The antibody Fv covered a largely helical face of a Pseudomonas DUF1652 domain-containing protein, together with the edge of a neighbouring strand. Leucines and methionines lined this surface, with charged and polar side chains among them.

Target: MFSKPDIQRVLETAFLPSKCECVVAPNETFSVKLLHPESGDIQLYVTGLSLSEVDSSRSIARLVLSLREQRDLMGQMNLSMRRMA

Starting Fv: VH: QVQLVQSGAEVKKPGASVKVSCKAFGYTLDIPYIHWVRQAPGQGLEWVGWIKHVSGDTKYAQKFQGRVTMTRDTSISTAYMELSRLRSDDTAVYYCAREFQQGPYHWLVVWGQGTMVTVSS VL: DIQMTQSPSSVSASVGDRVTIACRASQDISNLLNWYQQRPGKAPQLLIYAASTLRDGVPSRFSGSGSGTDFTLTINSLQPEDFATYYCQQSYSSVWTFGGGTKLEIK

The two are predicted to dock like this:
């Protein structure tokens, strides 16, 4: 069973050179924010991910693949967030 | 390319059930919610519900509670919507759509082509 | 379920006109409101999220405003491609709802 420090470390490493901000919420969910390393633009921001559904190295690997697909899709469909300030 | 492909048109009698499929191509469904939205001829959009593909968790509009069942098969990246005890006012095009998220904001961007369900006596 | 009331149900306008469409929620939904455009025979397309943020690639003649319960979509200087049906939709609740739609027709 993975802890929140383990999940955070894996995600932050998996998305280099992008900056990954992983934040755990009180209701056993977490968020992932991926930032462009130079501009700081938000590439992807997902909330409400369930800690109980990411409980193995396999499920973490699947999450990483899904987050990469979503980031790529957001860019393809012009849904990336513009820099706000 | 990300694409949602739905099963073909259905003609049903009142009291029957219909099950519509929605298969994803070009991406996994592991994170996103799949929504079902219907539109009766000449009418507006009506949200039916969502399914979270990984967990199978669902939420339905109150109007459909007890008549709709949403399921999925993760091995073939396919979501399903089954509507029972059909009546003539269930005649509509039924869309599946993939939810996208940025922070607290959620919306639908990738839609299936729609499935016409006709309920007539 | 949160009720979303759109007005008007239809509007007839000319190219170059300014059109404003209203959407009212039955409760406070913060800014968690989306606007979609639907052309005949097509699936809806997102225009605006977070009440006022244009999807990348949407022309600047579209704007959204509002928070809480009252929201508007404004189209400045209508173009021929803008004649379509527009829907608001709230994502505040886990149970989503659409407004009834506003059909924008050429005069």
């Amino acid at each position: 069973m993975f802890s929140k420090p383990d999940i955070q470390r894996v995600l932050e490493t998996a998305f280099l050179p992008s900056k990954c901000e992983c934040v755990v919420a009180p209701n056993e969910t977490f968020s992932v924010k991926l930032l462009h390393p130079e501009s700081g633009d938000i590439q992807l921001y997902v909330t409400g991910l369930s800690l109980s559904e990411v409980d193995s190295s396999r499920s973490i690997a699947r999450l990483v693949l899904s987050l990469r697909e979503q980031r790529d899709l957001m860019g393809q469909m012009n849904l990336s967030m513009r820099r706000m300030a | 390319q990300v694409q949602l492909v739905q099963s073909g048109a259905e003609v049903k009698k009142p009291g029957a059930s219909v099950k519509v499929s929605c298969k994803a191509f070009g991406y996994t469904l592991d994170i996103p919610y799949i929504h079902w939205v219907r539109q009766a001829p000449g009418q507006g959009l009506e949200w039916v519900g969502w399914i979270k593909h990984v967990s199978g968790d669902t939420k339905y509009a109150q109007k459909f509670q007890g008549r709709v069942t949403m399921t999925r098969d993760t091995s073939i990246s396919t979501a399903y919507m089954e509507l029972s005890r059909l009546r003539s006012d269930d005649t509509a095009v039924y869309y599946c759509a993939r939810e996208f998220q940025q922070g607290p904001y959620h919306w639908l961007v990738v839609w299936g082509q729609g499935t016409m369900v006709t309920v007539s006596s | 379920d949160i009720q979303m009331t759109q007005s008007p149900s239809s509007v007839s306008a000319s190219v170059g006109d300014r059109v404003t469409i209203a959407c009212r929620a039955s409760q406070d939904i913060s800014n968690l409101l989306n606007w979609y455009q639907q052309r005949p025979g097509k699936a809806p397309q997102l225009l605006i999220y977070a009440a006022s943020t244009l999807r990348d690639g949407v022309p600047s003649r579209f704007s959204g405003s509002g928070s809480g319960t009252d929201f508007t979509l404004t189209i400045n200087s209508l173009q021929p491609e803008d004649f379509a049906t527009y829907y608001c939709q709230q994502s505040y609740s886990s149970v989503w709802t659409f407004g009834g739609g506003t059909k924008l027709e050429i005069k």

All structures and outcomes here were predicted computationally, and none was tested experimentally. Numbering is sequential along each chain; antibody residues are marked heavy or light, and unmarked residues are the target's. Each mutant was built on and compared with the template, the best design so far.

## Mutant 1: heavy 30

Heavy Asp30→Tyr replaced a CDR-H1 residue that formed a salt bridge with Arg62. The swap improved predicted affinity and entered the template. The tyrosine lay against helical Arg62, Leu63 and Ser66 and hydrogen-bonded to the Glu53 backbone, a broader contact that probably outweighed the lost charge pair.

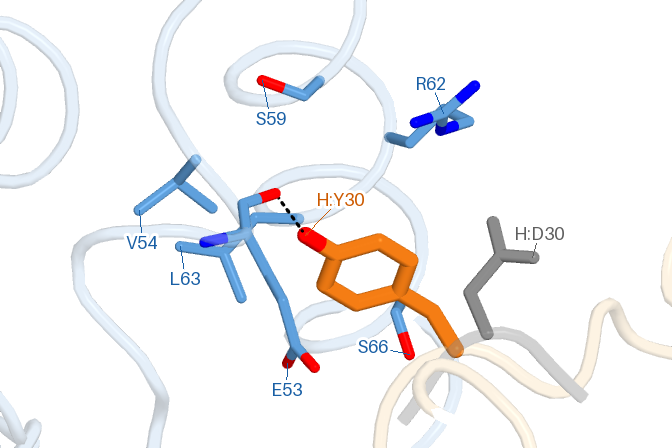
Heavy Asp30→Tyr is shown with Glu53, Arg62, Leu63 and Ser66, the old side chain gray, the new one orange and the target's residues blue. Here and below, any dashes link polar atoms that lie close in one sampled model; the text counts only contacts that most of the models share.

## Mutant 2: heavy 30, light 56

Heavy Tyr30→Trp enlarged that ring, while light Asp56→Thr changed a CDR-L2 contact with Asn78. The predicted effect on binding was neutral, and the template stood. Both new residues kept their neighbours but lost hydrogen bonds to the target backbone. Extra packing of the tryptophan against Glu53 may have compensated.

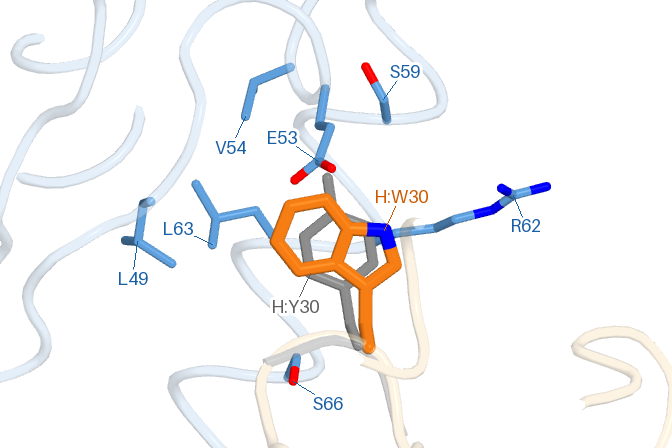
Heavy Tyr30→Trp is shown with Glu53, Arg62, Leu63 and Ser66.

## Mutant 3: heavy 32 and 54

Heavy Pro32→Ala changed a CDR-H1 residue without lasting target contact, and heavy Val54→Ser a CDR-H2 residue that grazed Glu53. The computed binding outcome was a gain, and both were kept. The serine hydrogen-bonded to Glu53, plausibly suiting a carboxylate better than valine had. The alanine stayed off the target, though it may have contributed through loop shape.

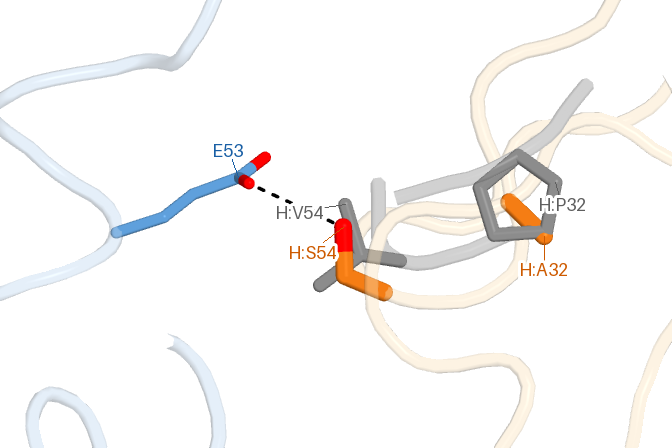
Heavy Val54→Ser and Pro32→Ala appear with the target's Glu53.

## Mutant 4: heavy 30 and 55

Heavy Tyr30→Leu removed the ring contacting Glu53, Arg62 and Leu63; heavy Ser55→His enlarged a residue that brushed Glu53. The pair weakened predicted affinity and was dropped. Although the histidine hydrogen-bonded to Glu53, the leucine lost the backbone bond and Leu63, suggesting that an aromatic ring filled this site better.

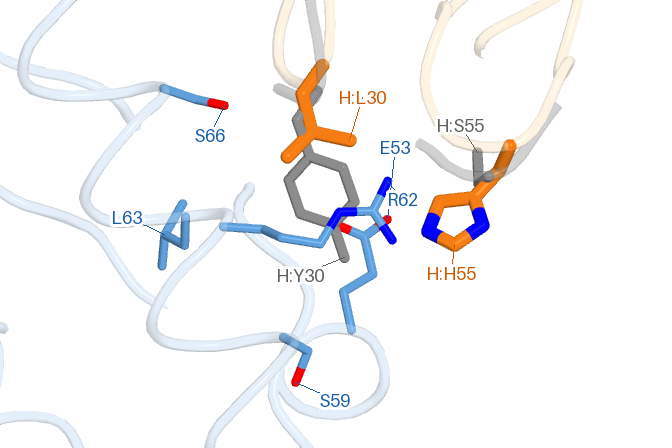
Heavy Tyr30→Leu and Ser55→His appear with the target's Glu53, Arg62 and Ser66.

## Mutant 5: heavy 31

Heavy Ile31→Tyr altered a residue nestled among Leu49, Ser66, Leu67 and Gln70, its backbone bonded to Ser66. The modelled effect on binding was negative, so isoleucine stayed. The tyrosine reached only Leu63 and Ser66, and CDR-H1 lost hydrogen bonds to Glu53, Ser66 and Glu69, as though the bulky ring had displaced the loop.

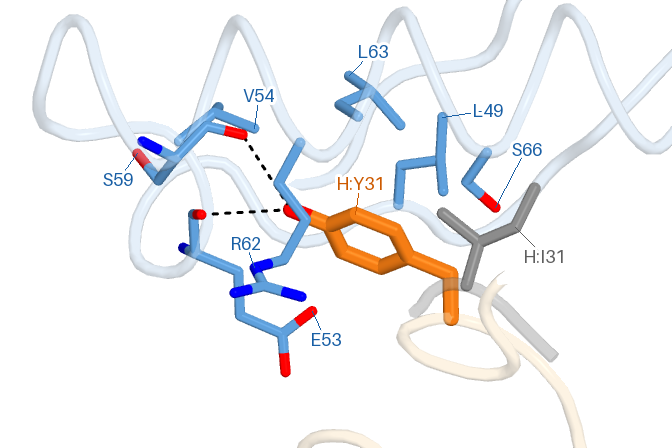
Heavy Ile31→Tyr is drawn with Leu49, Leu63 and Ser66.

## Mutant 6: heavy 107, light 49

Heavy Trp107→Arg replaced a CDR-H3 ring resting on Met74 and Leu79; light Tyr49→Phe changed a framework residue skimming Ser80. The predicted binding outcome was a loss, and neither was kept. The arginine scarcely reached either nonpolar side chain, probably a poor setting for its charge, and the phenylalanine made no persistent contact.

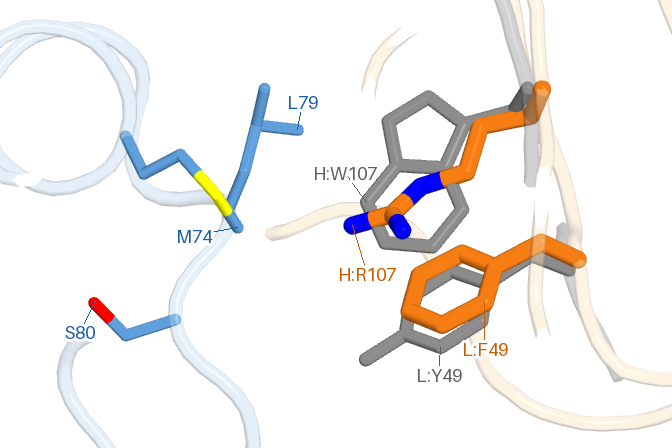
Heavy Trp107→Arg and light Tyr49→Phe appear with Met74, Leu79 and Ser80.

## Mutant 7: heavy 27

Heavy Tyr27→Ser removed a CDR-H1 ring lying against Glu69 and Leu73. It left predicted affinity about the same and was not adopted. The serine hydrogen-bonded to Glu69, apparently a fair exchange for the packing.

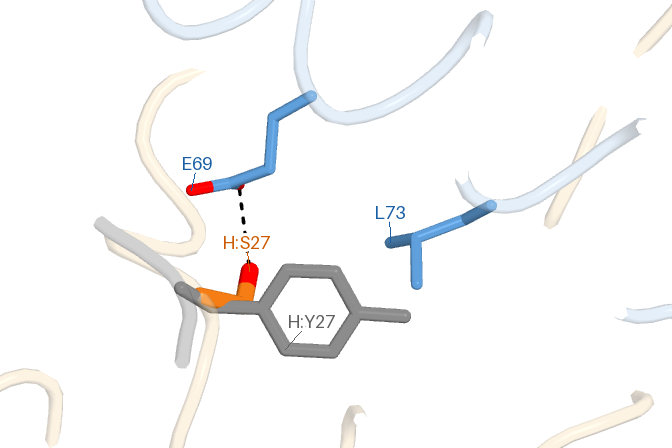
Heavy Tyr27→Ser is shown with Glu69 and Leu73.

## Mutant 8: heavy 100, light 56

Heavy Phe100→Leu trimmed a CDR-H3 residue covering Leu73, Met74 and Leu79; light Asp56→Leu removed a charge beside Asn78. The computed effect on binding was positive, and both joined the template. Heavy Leu100 settled against Gln70, Leu73 and Met74, heavy Arg98 reached Leu73, and light Leu56 made only glancing contacts. The smaller heavy-chain residue may have fitted the helix better, but neither swap was tested alone.

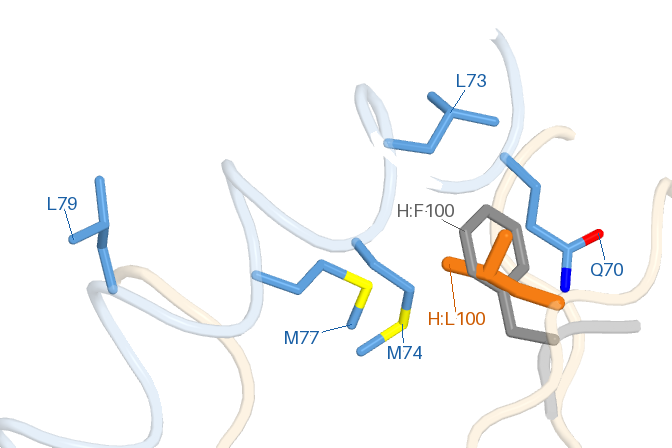
Heavy Phe100→Leu is drawn with Gln70, Leu73, Met74 and Leu79.

## Mutant 9: heavy 101 and 102

Heavy Gln101→Ile and heavy Gln102→Pro changed CDR-H3 at the strand edge. The first glutamine touched Val46 and hydrogen-bonded to Thr47's backbone and side chain; the second touched Leu44 and Met74 and bonded to the Tyr45 backbone. The predicted binding outcome was a large loss, and both were discarded. The isoleucine made only faint contacts and the proline met Met81. Neither side chain can form hydrogen bonds, which probably mattered along this exposed backbone.

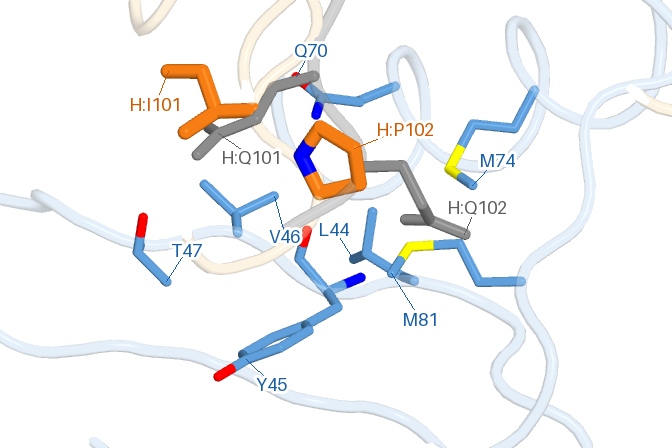
Heavy Gln101→Ile and Gln102→Pro appear with the target's Tyr45, Val46 and Thr47.

## Mutant 10: heavy 55, light 54

Heavy Ser55→Asp changed a marginal contact with Glu53, and light Leu54→Arg a residue off the interface. Together they left modelled affinity much as it was, and the template stood. The arginine remained unengaged, while the aspartate sat near the like-charged Glu53, a repulsion perhaps offset by neighbouring residues packing against that glutamate.

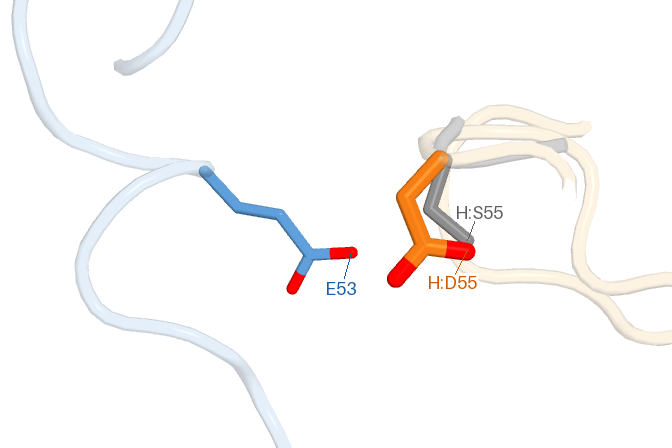
Heavy Ser55→Asp is shown with Glu53.

## Mutant 11: heavy 28 and 100

Heavy Thr28→Gln replaced a hydrogen-bonding partner of Glu69, and heavy Leu100→Asn the residue against Gln70, Leu73 and Met74. The predicted effect on binding was strongly negative, and neither was retained. The antibody could not be placed reliably, so no new contacts could be read. Disturbing a polar and a hydrophobic anchor together may have been too much.

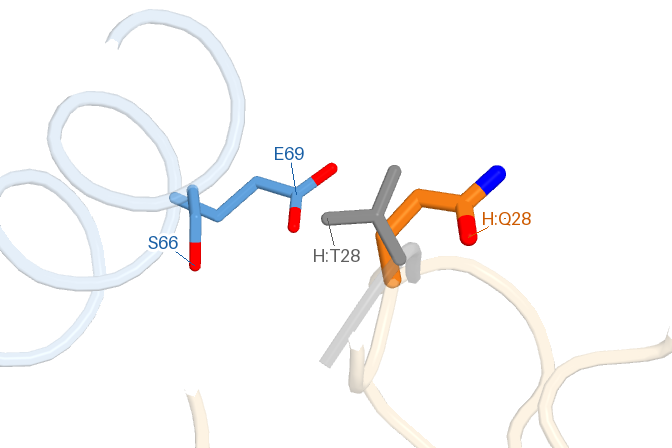
Heavy Thr28→Gln, laid onto the template's pose, appears with Ser66 and Glu69.

## Mutant 12: heavy 31, light 49

Heavy Ile31→Leu reshaped the side chain touching Leu49, Ser66 and Leu67; light Tyr49→Thr changed a residue now without steady contact. The computed binding outcome was a loss, and the template stood. The threonine stayed clear, while the leucine traded Leu49 for Leu63 and lost its backbone bond to Ser66. Branching at the beta carbon may have helped seat this loop.

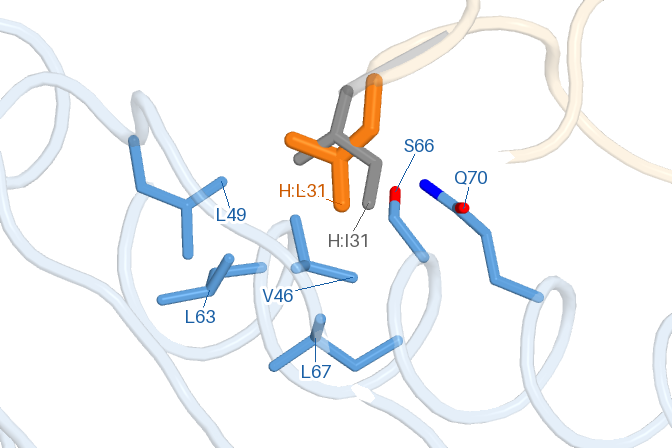
Heavy Ile31→Leu is drawn with Leu49, Leu63, Ser66 and Leu67.

## Mutant 13: heavy 27 and 109

Heavy Tyr27→Phe took the hydroxyl from the ring against Glu69 and Leu73; heavy Val109→Tyr enlarged a CDR-H3 contact with Met77. The pair lowered predicted affinity and was dropped. The phenylalanine only brushed Glu69, and the new tyrosine still met Met77. Since serine had been tolerated at heavy 27, lost ring packing did not readily explain this.

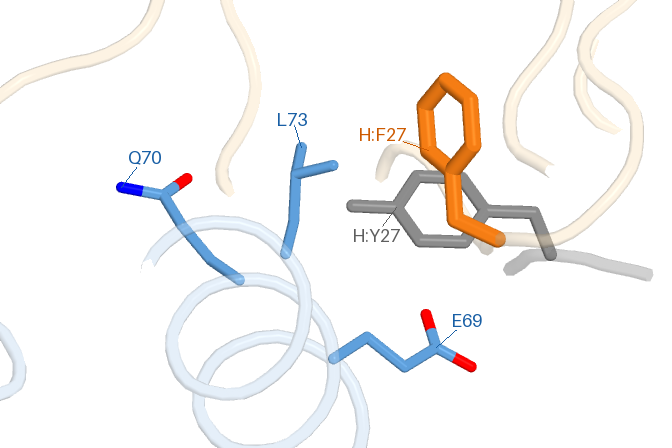
Heavy Tyr27→Phe is shown with Glu69, Gln70 and Leu73.

## Mutant 14: heavy 52 and 102

Heavy Lys52→Tyr changed a CDR-H2 residue loosely touching Gly48, Ser50 and Glu53; heavy Gln102→Met replaced the partner of Leu44, Tyr45 and Met74. The modelled effect on binding was neutral, and neither was kept. The tyrosine hydrogen-bonded to Glu53, and the methionine lay among Ile42, Tyr45, Met74 and Met81, possibly repaying the lost bond to the strand.

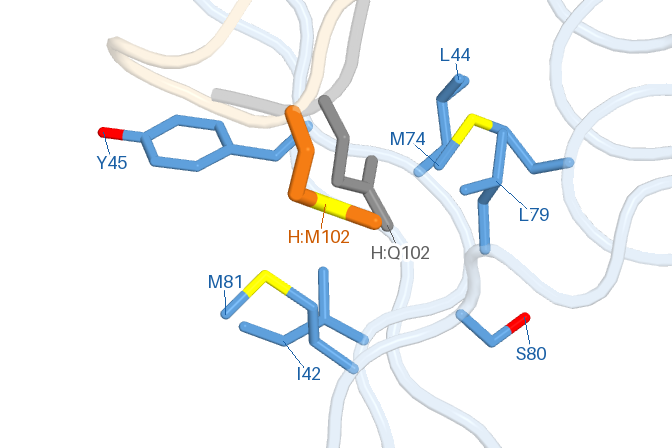
Heavy Gln102→Met appears with Ile42, Tyr45, Met74 and Met81.

## Mutant 15: heavy 29 and 101

Heavy Leu29→Lys altered a residue skimming Ser66 and Glu69; heavy Gln101→Thr shortened the partner of Val46 and Thr47. The predicted binding outcome was a large loss, and both were rejected. The lysine found no stable partner, and the threonine lost the Thr47 hydrogen bonds. This again implicated heavy Gln101, though the lysine may also have unsettled CDR-H1.

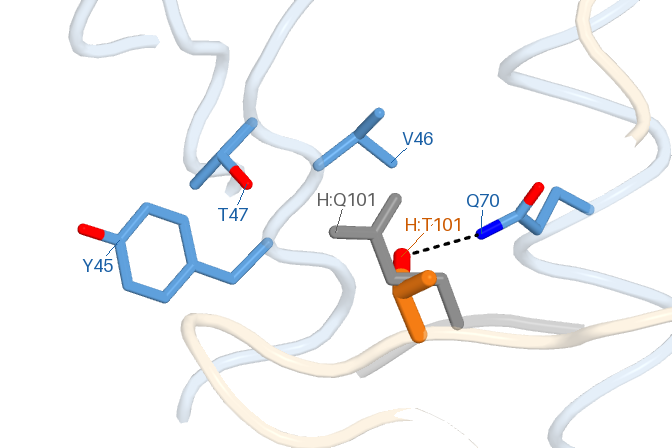
Heavy Gln101→Thr is drawn with Tyr45, Val46 and Thr47.

## Mutant 16: heavy 31 and 98

Heavy Ile31→Val shortened the residue against Leu49, Ser66 and Leu67; heavy Arg98→Tyr replaced a CDR-H3 contact with Leu73. The swaps improved predicted affinity and entered the template. The valine touched Leu49 and Leu63 and preserved the backbone bond to Ser66. The tyrosine covered Gln70 and Leu73 and hydrogen-bonded to Gln70. Either could have tightened the fit along the helix.

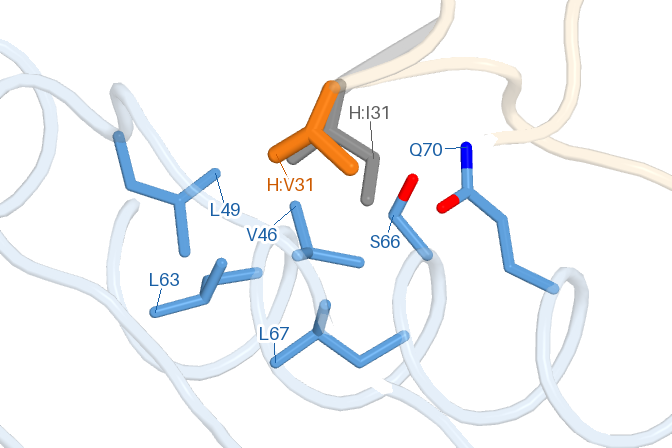
Heavy Ile31→Val is shown with Leu49, Leu63, Ser66 and Leu67.

## Mutant 17: heavy 27

Heavy Tyr27→Thr removed the ring against Glu69 and Leu73. The computed effect on binding was neutral, so tyrosine stayed. Like serine, threonine hydrogen-bonded to Glu69, suggesting that a small hydroxyl-bearing residue could stand in here.

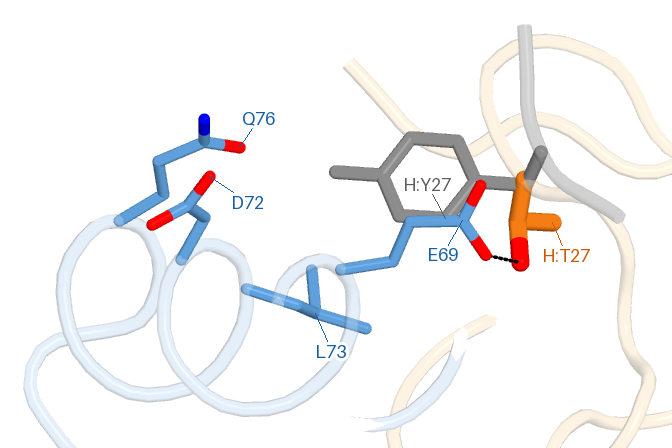
Heavy Tyr27→Thr appears with Glu69 and Leu73.

## Mutant 18: heavy 55, light 55

Heavy Ser55→Lys lengthened the residue grazing Glu53; light Arg55→Tyr replaced a CDR-L2 contact with Met77 and Met81. The predicted binding outcome was a wash, and neither was adopted. The lysine hydrogen-bonded to Ser52 and lay against Glu53, but the new tyrosine kept only Met77 and heavy Tyr98 lost its Gln70 bond, so the changes perhaps cancelled.

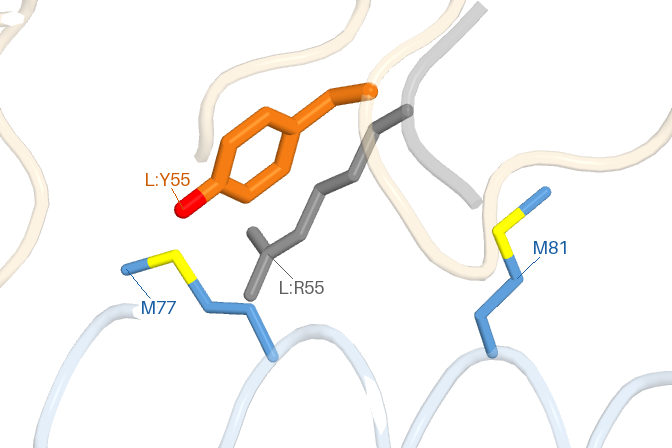
Light Arg55→Tyr is drawn with Met77 and Met81.

## What the predictions favored

Mutant 16 was the best of the series, with predicted binding far better than the start's. It carried heavy Asp30→Tyr, Ile31→Val, Pro32→Ala, Val54→Ser, Arg98→Tyr and Phe100→Leu, plus light Asp56→Leu.

Final Fv: VH: QVQLVQSGAEVKKPGASVKVSCKAFGYTLYVAYIHWVRQAPGQGLEWVGWIKHSSGDTKYAQKFQGRVTMTRDTSISTAYMELSRLRSDDTAVYYCAYELQQGPYHWLVVWGQGTMVTVSS VL: DIQMTQSPSSVSASVGDRVTIACRASQDISNLLNWYQQRPGKAPQLLIYAASTLRLGVPSRFSGSGSGTDFTLTINSLQPEDFATYYCQQSYSSVWTFGGGTKLEIK

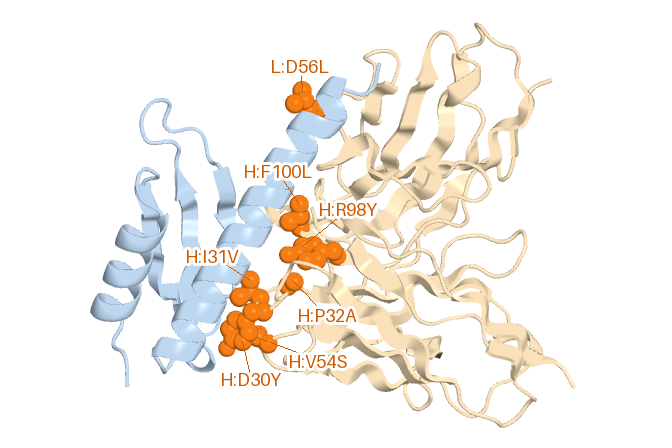
The final complex shows the target in pale blue and the antibody in pale orange, with side chains that differ from the start as orange spheres.

The heavy chain carried most of the interface. Along the helix, the predictions favored an aromatic at heavy 30, a compact beta-branched residue at heavy 31, tyrosine at heavy 98 and leucine at heavy 100, with heavy Thr28 bonded to Glu69. At the strand edge and adjoining loop they favored hydrogen bonds, above all from heavy Gln101 to Thr47. Heavy Ser54 suited Glu53, and heavy Trp107 the methionine-rich patch.

Heavy 27 accepted small hydroxyl-bearing residues, heavy 55 either charge and heavy 102 methionine. The predictions argued against leucine at heavy 30, tyrosine or leucine at heavy 31, asparagine at heavy 100, arginine at heavy 107 and replacing heavy Gln101. Most of these preferences came from paired swaps and remained inferences; those for tyrosine at heavy 30 and against it at heavy 31 rested on single swaps.